The target is a TipAS antibiotic-recognition domain-containing protein from Actinomycetes.

Target sequence: MSALESFDHEQYRDEVVDQWGQEAWSRGQSWWKNLGELGQKSFLAEGSALRSGYASALSAGHTPDSEPVVELVERHRVWITQAWGGTAPTAEQFRGLADMYVADERFARHYGGPENATFVRDAIHAWTSRTTNS

Starting nanobody, numbered sequentially along the chain: QVQLQESGGGLVQPGGSLRLSCAASGRTISTDDMSWFRQAPGKEREFVAVAYAIGGSTFYADSVQGRFTVSRDDAKNTVYLQMNSLKPEDTAVYYCAISQYYAGPYVVHYWGQGTQVTVSA

Folding the sequences together gives this model.
């Protein structure tokens, strides 16, 4: 029983602090703990729904900058904003996350493999390029 | 407390089959992407397969594609790995896992205890 794995937020702390700062880490950790079990499951369910949406859009032949995909990216940004305690990522931060989804095997698998992760990255890059001039 | 309990491992001859089960307790897995990993002696833990919660799709490591099938039974809170055409290189401890990487700074991991699979003549 005691050998079962537990929540392991700490193994990524240094990576998070290096990329996003100590405040982002502290807000995210506090936010996650305060969600409770149902809130945590709801948050993970939206993440899975976003992955499924991107995979379906790719399979259907939608381009990364198409309207259905833009809607997914907007939902994705809101989802990240929730995890960041209500602070939306800047365009630079969002592009940085998108690049990591391709570069880090763990994130690529979450999105359905390298091709799918590349589609997600391209979608976010397209979205941030459009909104940078707003 | 979330627990993942694998079962179904054992000793099998090359070419044989095994079906692994992973029963979850402490959370409902219907919205979780459920993964299998394995670790052979002296090697790093490696990805095997994932059954995504939404959309019903799966994804496999190249080394097991076409031989292994991951599936889920959300009503029983259980995920399965059907392993066919087993080879000596499939010998490893197999782990069930929930791991999701969403927003860069935040990671959620739950791991099972593992079940030994040995493929030997």

Every structure and outcome here is a computer prediction, and binding has not been measured.

What does P105G do in the nanobody's CDR3 loop? The variant is predicted to bind far more weakly, so the starting design remains the current lead. Pro105 rests against the target's Trp20, but with glycine the binder has no reliable placement. Losing the ring probably costs both packing and loop stiffness.

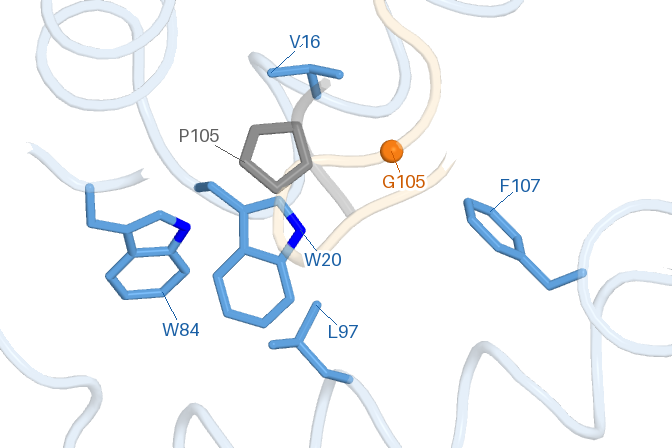
P105G, with the old side chain gray, the new residue orange, and target residues including Trp20 and Trp84 blue. Throughout, dashed lines are the polar contacts of just the one model drawn; the description keeps to bonds found in a majority of the models.

How does Y101F/P105A/Y106L fare in that loop? It is predicted to bind much more weakly, with no dependable pose. Before, Tyr101 meets the target's Arg106 and Phe107, while the binder's Tyr106 makes only glancing contact. Proline loss may contribute again, though this trial cannot separate the substitutions.

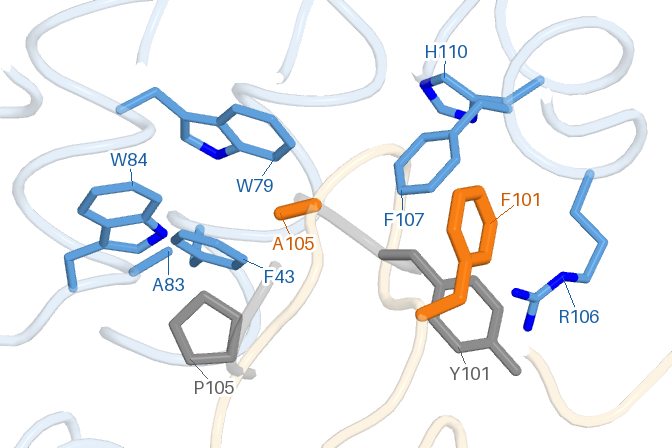
Y101F and P105A, with target Trp84, Arg106 and Phe107.

What about Y106H alone? Predicted binding is far weaker, and the binder's position becomes uncertain. Tyr106 only grazes the target's His9, Trp25 and Gln29, so its contacts do not explain so large a loss.

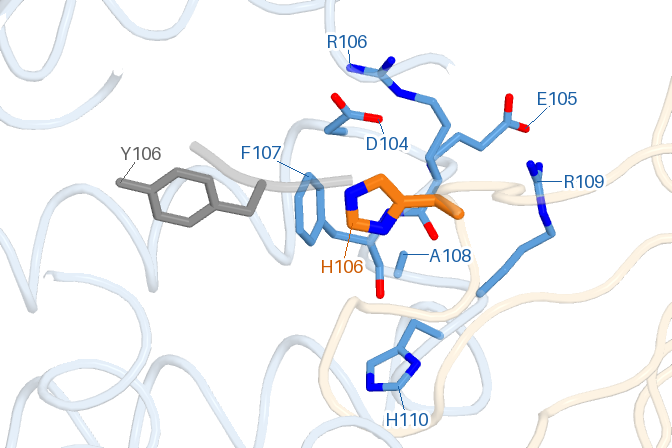
Y106H laid onto the earlier pose, with target Arg106, Phe107 and His110.

Does histidine suit CDR2, as Y52H? This variant is expected to bind much more weakly. Tyr52 lies against the target's Arg51 and Gly112 and hydrogen-bonds to the backbone of Arg109 and Gly112. Histidine yields no convincing complex, perhaps because it cannot reach as far as the tyrosine hydroxyl.

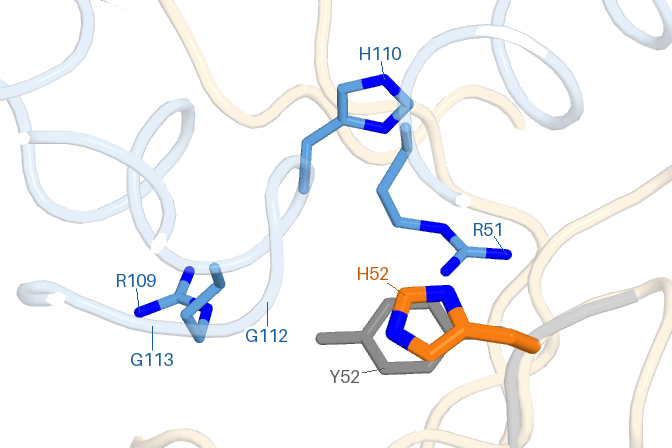
Y52H laid onto the earlier pose, with target Arg51, Arg109 and Gly112.

What comes of adding a hydroxyl in CDR2 with F59Y? The design is predicted to bind more tightly and becomes the current lead. Phe59 covers the target's Gly112 and Gly113, and tyrosine extends that patch to Arg109 and Pro114. Glycines leave the backbone open to a flat ring, and a polar tip plausibly suits the neighboring arginine.

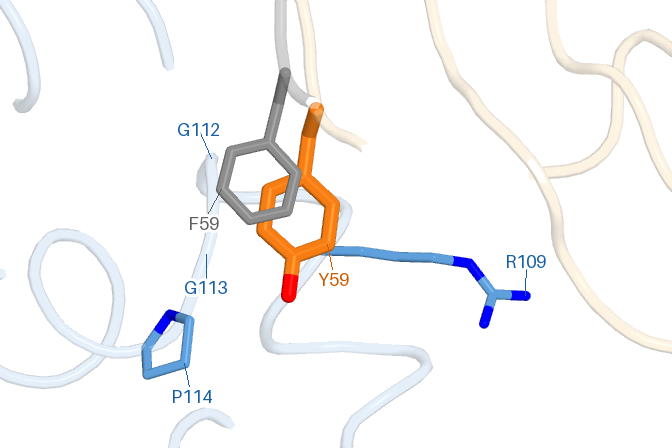
F59Y with target Arg109, Gly112, Gly113 and Pro114.

Does a larger CDR3 side chain, Q100W, matter? Predicted binding is about the same, and glutamine stays. Gln100 skims the target's Leu44, whereas tryptophan packs against both Leu44 and Trp32. However, the binder's Pro105 loses contact with target Trp84, which may cancel the gain.

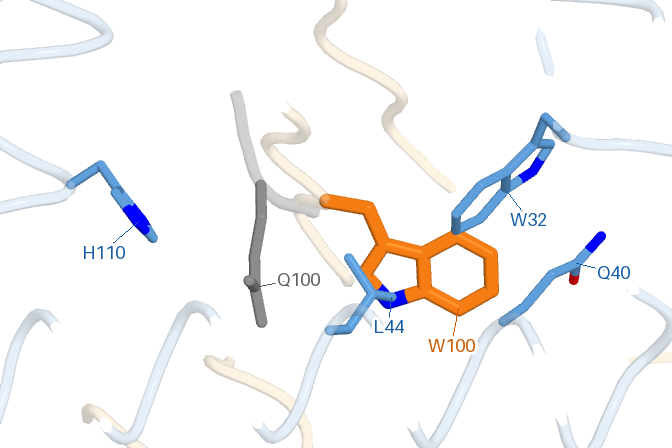
Q100W with target Trp32 and Leu44.

How does CDR1 respond to D33P? The binder is predicted to bind far more weakly. Asp33 hydrogen-bonds to the target's Ser48, while the proline variant cannot be placed reliably. Proline's side chain cannot make that bond, and its ring may also distort the loop.

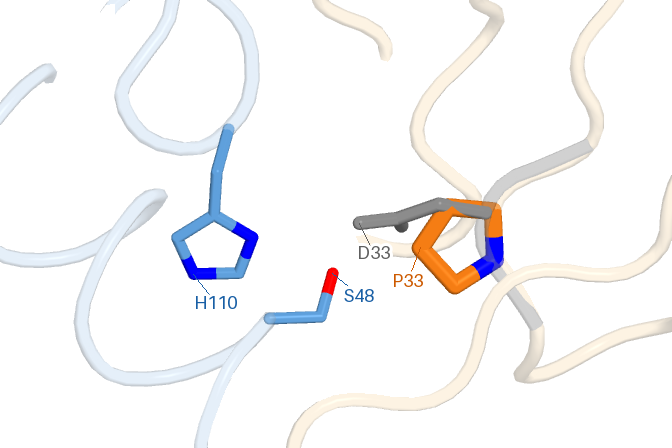
D33P laid onto the earlier pose, with target Ser48 and His110.

What happens when Y102L removes a ring from CDR3? Tighter binding is predicted, and the substitution joins F59Y in the current lead. Tyr102 contacts the target's Phe43, Leu44, Trp79 and His110, but leucine settles against Phe7 and Trp32, an aromatic patch that may fit its branched shape. Elsewhere, the binder's Ile54 gains target Ala45, and its Pro105 leaves target Trp84.

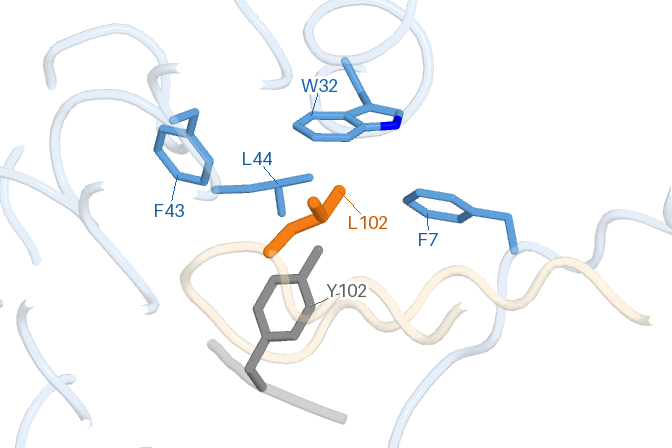
Y102L with the old binder laid onto the new pose, showing target Phe7, Trp32, Phe43 and Leu44.

Where does T31Y/Y101F/L102F take the design? It is predicted to bind more weakly and is set aside. Tyr31 still touches the target's Lys41 but lacks threonine's hydrogen bond to it, and Phe101 lacks tyrosine's bond to the backbone of target Arg106. The pose shifts, with Phe102 now against target Phe43 and Trp79. The lost bonds may matter, but no single substitution can be blamed.

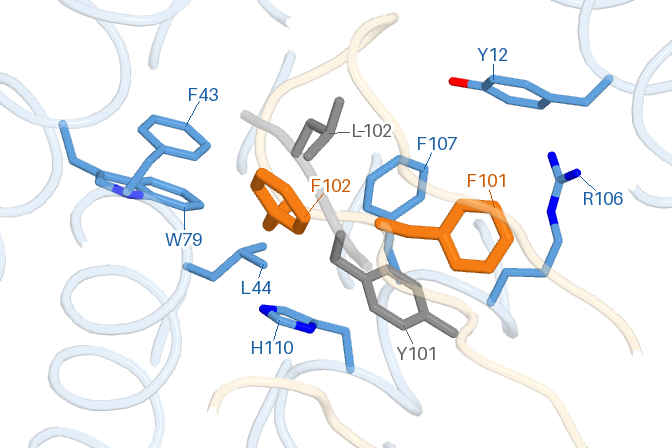
Y101F and L102F, with target Phe43, Trp79 and Arg106.

How does Q100W behave with Leu102 in the binder? Predicted binding is again essentially unchanged, so the current lead stands. Tryptophan adds the target's Trp32 to the existing Leu44 contact. The binder's Tyr110 gains target Leu4 while its Val108 loses target Phe7, suggesting an even trade.

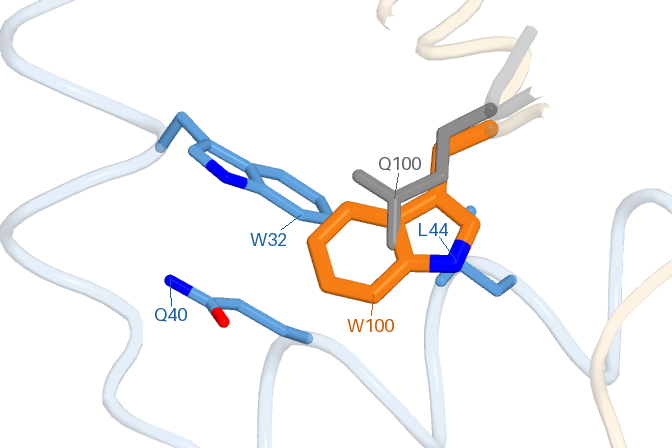
Q100W with target Trp32, Gln40 and Leu44.

What follows from D33G/Y52R/Y110I, spanning all three CDRs? Far weaker binding is predicted, without a trustworthy pose. In the current lead, Asp33 hydrogen-bonds to target His110, Tyr52 bonds to the backbone of target Arg109, and Tyr110 touches target Glu5. Arginine near the target's Arg51 and Arg109 could be repelled, although its effect is not isolated.

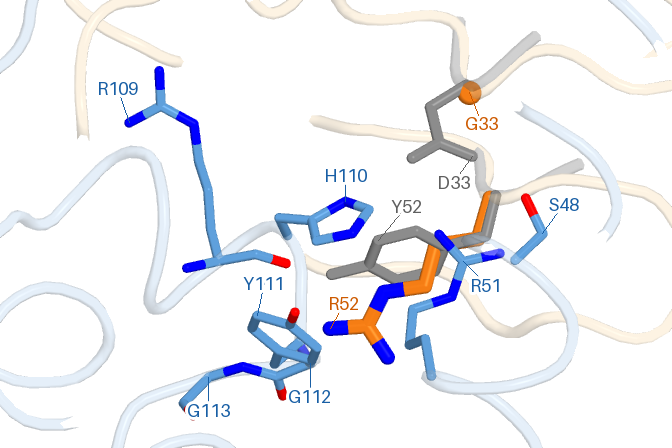
Y52R and D33G laid onto the earlier pose, with target Arg51, Arg109 and His110.

And P105G, made in the current lead? It is predicted to bind more weakly. Pro105 now sits against the target's Val17 and Met100, whereas glycine merely brushes Met100 and its neighbors. The binder shifts and its Asp33 loses the hydrogen bond to target His110, consistent with proline helping to position the loop.

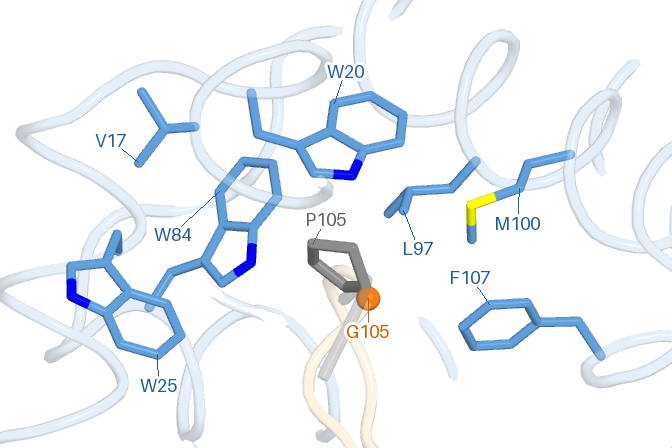
P105G with target Val17, Trp20 and Met100.

How do the hydrophobic CDR3 substitutions P105V/Y106F/V108F compare? Together they weaken predicted binding. Val105 makes a backbone hydrogen bond to target Tyr12, but Phe106 lacks tyrosine's bonds to the backbone of target Ala24 and Trp25. Phe108 gives up valine's contact with target Phe7 and finds no lasting partner. The binder's Asp33, Phe37 and Tyr101 lose interactions too, so the cost may be widely shared.

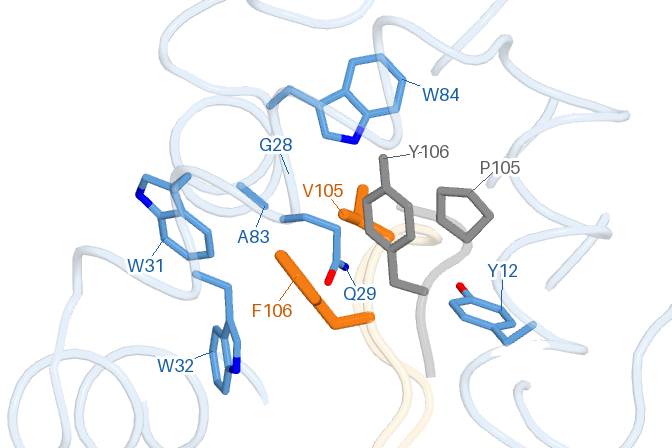
Y106F and P105V, with target Tyr12, Gly28, Gln29 and Trp32.

What of the polar set T31S/D32H/H109Q? The variant is predicted to bind much more weakly and has no well-defined pose. In CDR1, Thr31 hydrogen-bonds to target Lys41 and rests on Ala45, while the binder's Asp32 and His109 only graze target Leu44 and Ser6, respectively. These modest contacts leave the size of the loss unexplained.

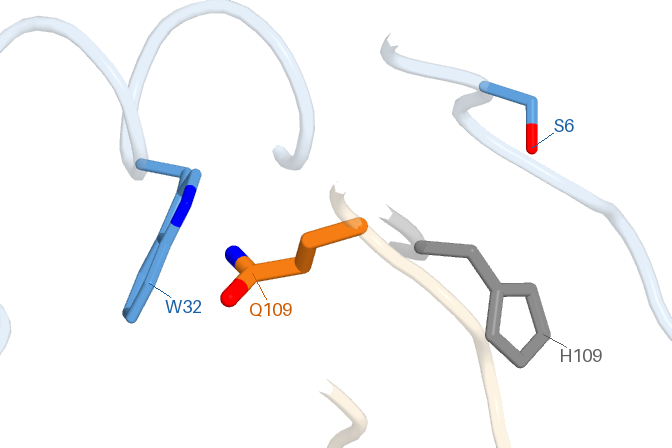
H109Q laid onto the earlier pose, with target Ser6 and Trp32.

What is the effect of Y52T/A53P/Y110R? Predicted binding falls sharply, and no credible arrangement emerges. Threonine is probably too short to replace Tyr52 against the target's Arg109, His110 and Gly112. Yet the trial also puts proline where Ala53 lightly touches target Ser48 and Arg51, and removes the tyrosine beside target Glu5, so the cause stays open.

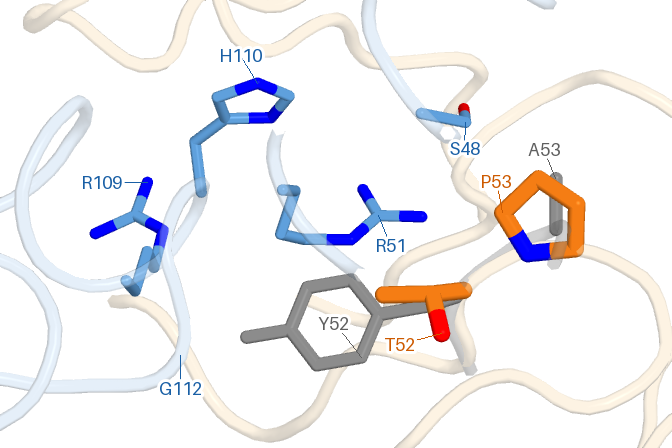
Y52T and A53P laid onto the earlier pose, with target Ser48, Arg51 and Arg109.

What if I54V/Y101D/Y106A makes three side chains smaller? This design is predicted to bind more tightly and becomes the current lead. Where Ile54 touches the target's Ala45 and Ser48, Val54 fits against Ser48, Ala49 and Ser52, its backbone hydrogen-bonding to Ser48 and Arg51. Binder position 101 trades target Arg106 and Phe107 for Trp79 while keeping His110. Ala106 gives up tyrosine's hydrogen bonds and rests on target Tyr12. The binder's Ala103 gains a backbone bond to target Trp84, though Asp33 loses its bond to target His110. Less bulk may let both loops seat better, but the credit belongs to the set.

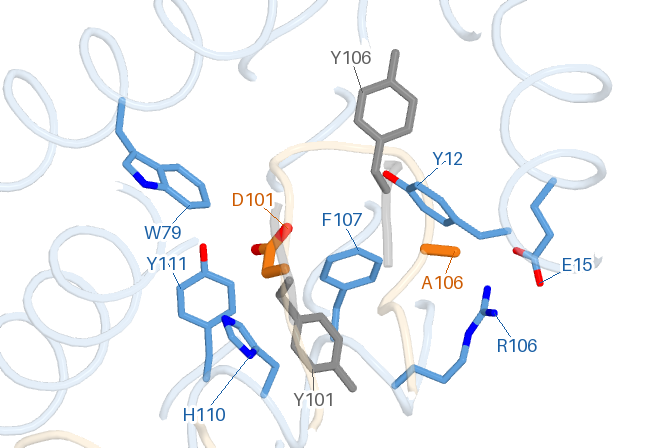
Y101D and Y106A, with target Tyr12, Trp79 and His110.

How does T28Y/P105L/Y110R perform? It is expected to bind far more weakly. Tyr28 loses the backbone hydrogen bond that threonine makes to target Lys41, Leu105 keeps target Trp20 but not Val16, and Arg110, like the tyrosine before it, hardly reaches the target. The binder's Phe37 and Ala103 also part from target Arg109 and Trp84, respectively. Proline loss is a plausible contributor.

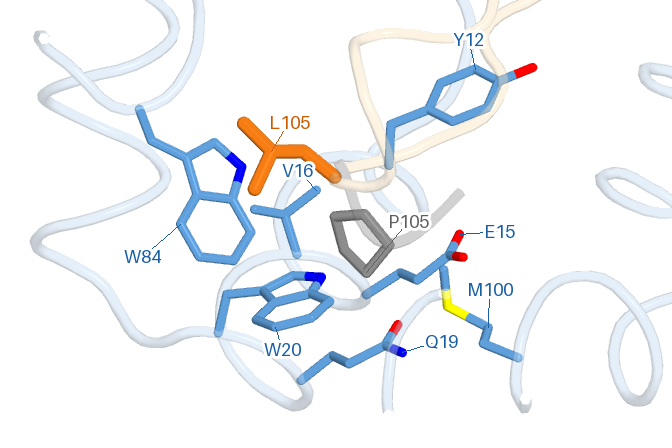
P105L with target Val16, Trp20 and Trp84.

What does V54F do in CDR2? The variant is predicted to bind much more weakly, so valine stays. Val54 nestles against the target helix at Ser48, Ala49 and Ser52, whereas phenylalanine leaves the placement unresolved. Its ring may be too bulky for the close approach that the backbone hydrogen bonds need.

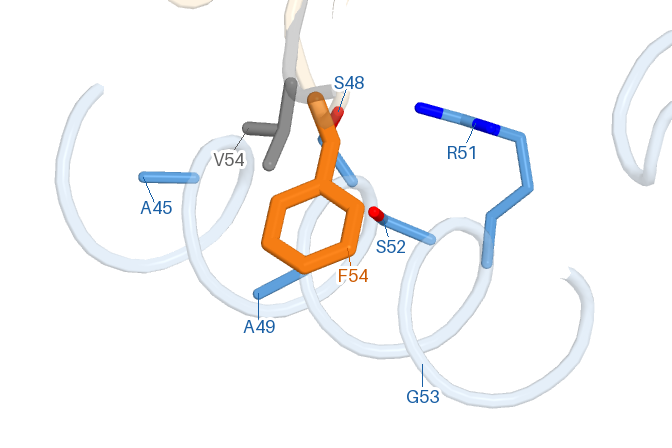
V54F laid onto the earlier pose, with target Ser48, Ala49 and Ser52.

The best design overall carries I54V/F59Y/Y101D/Y102L/Y106A. It is predicted to bind far more tightly than the starting nanobody, through a confidently modelled interface.

Final sequence: QVQLQESGGGLVQPGGSLRLSCAASGRTISTDDMSWFRQAPGKEREFVAVAYAVGGSTYYADSVQGRFTVSRDDAKNTVYLQMNSLKPEDTAVYYCAISQDLAGPAVVHYWGQGTQVTVSA

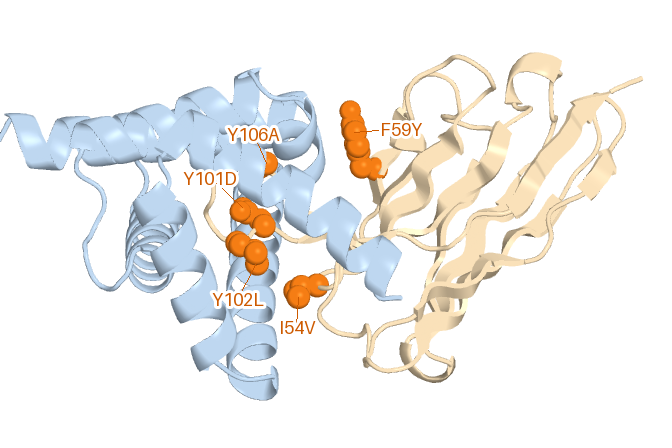
The final complex, with the target pale blue, the binder pale orange and the substituted side chains as orange spheres.

What, then, does this target want from a binder? In CDR2, the predictions favor tyrosines at 52 and 59 against the target's stretch from Arg109 to Pro114, with the framework's Phe37 and Phe47 also meeting target Arg109. They favor a compact side chain at binder position 54, beside the helix bearing Ser48. In CDR1, the retained Thr28 and Thr31 meet target Lys41 and Ala45.

In CDR3, the predictions favor modest nonpolar side chains among the target's aromatic rings: Leu102 against target Tyr12 and Trp32, Ala103 beside target Trp79 and Trp84, and Pro105 against target Val16 and Trp20. The binder's Asp101 and Ala106 are supported only in combination with Val54.

The predictions argue against replacing the binder's Tyr52 or Pro105, putting proline at 33, or placing a large ring at 54. Extra contact alone is not enough, since tryptophan at 100 touches more of the target without tightening predicted binding.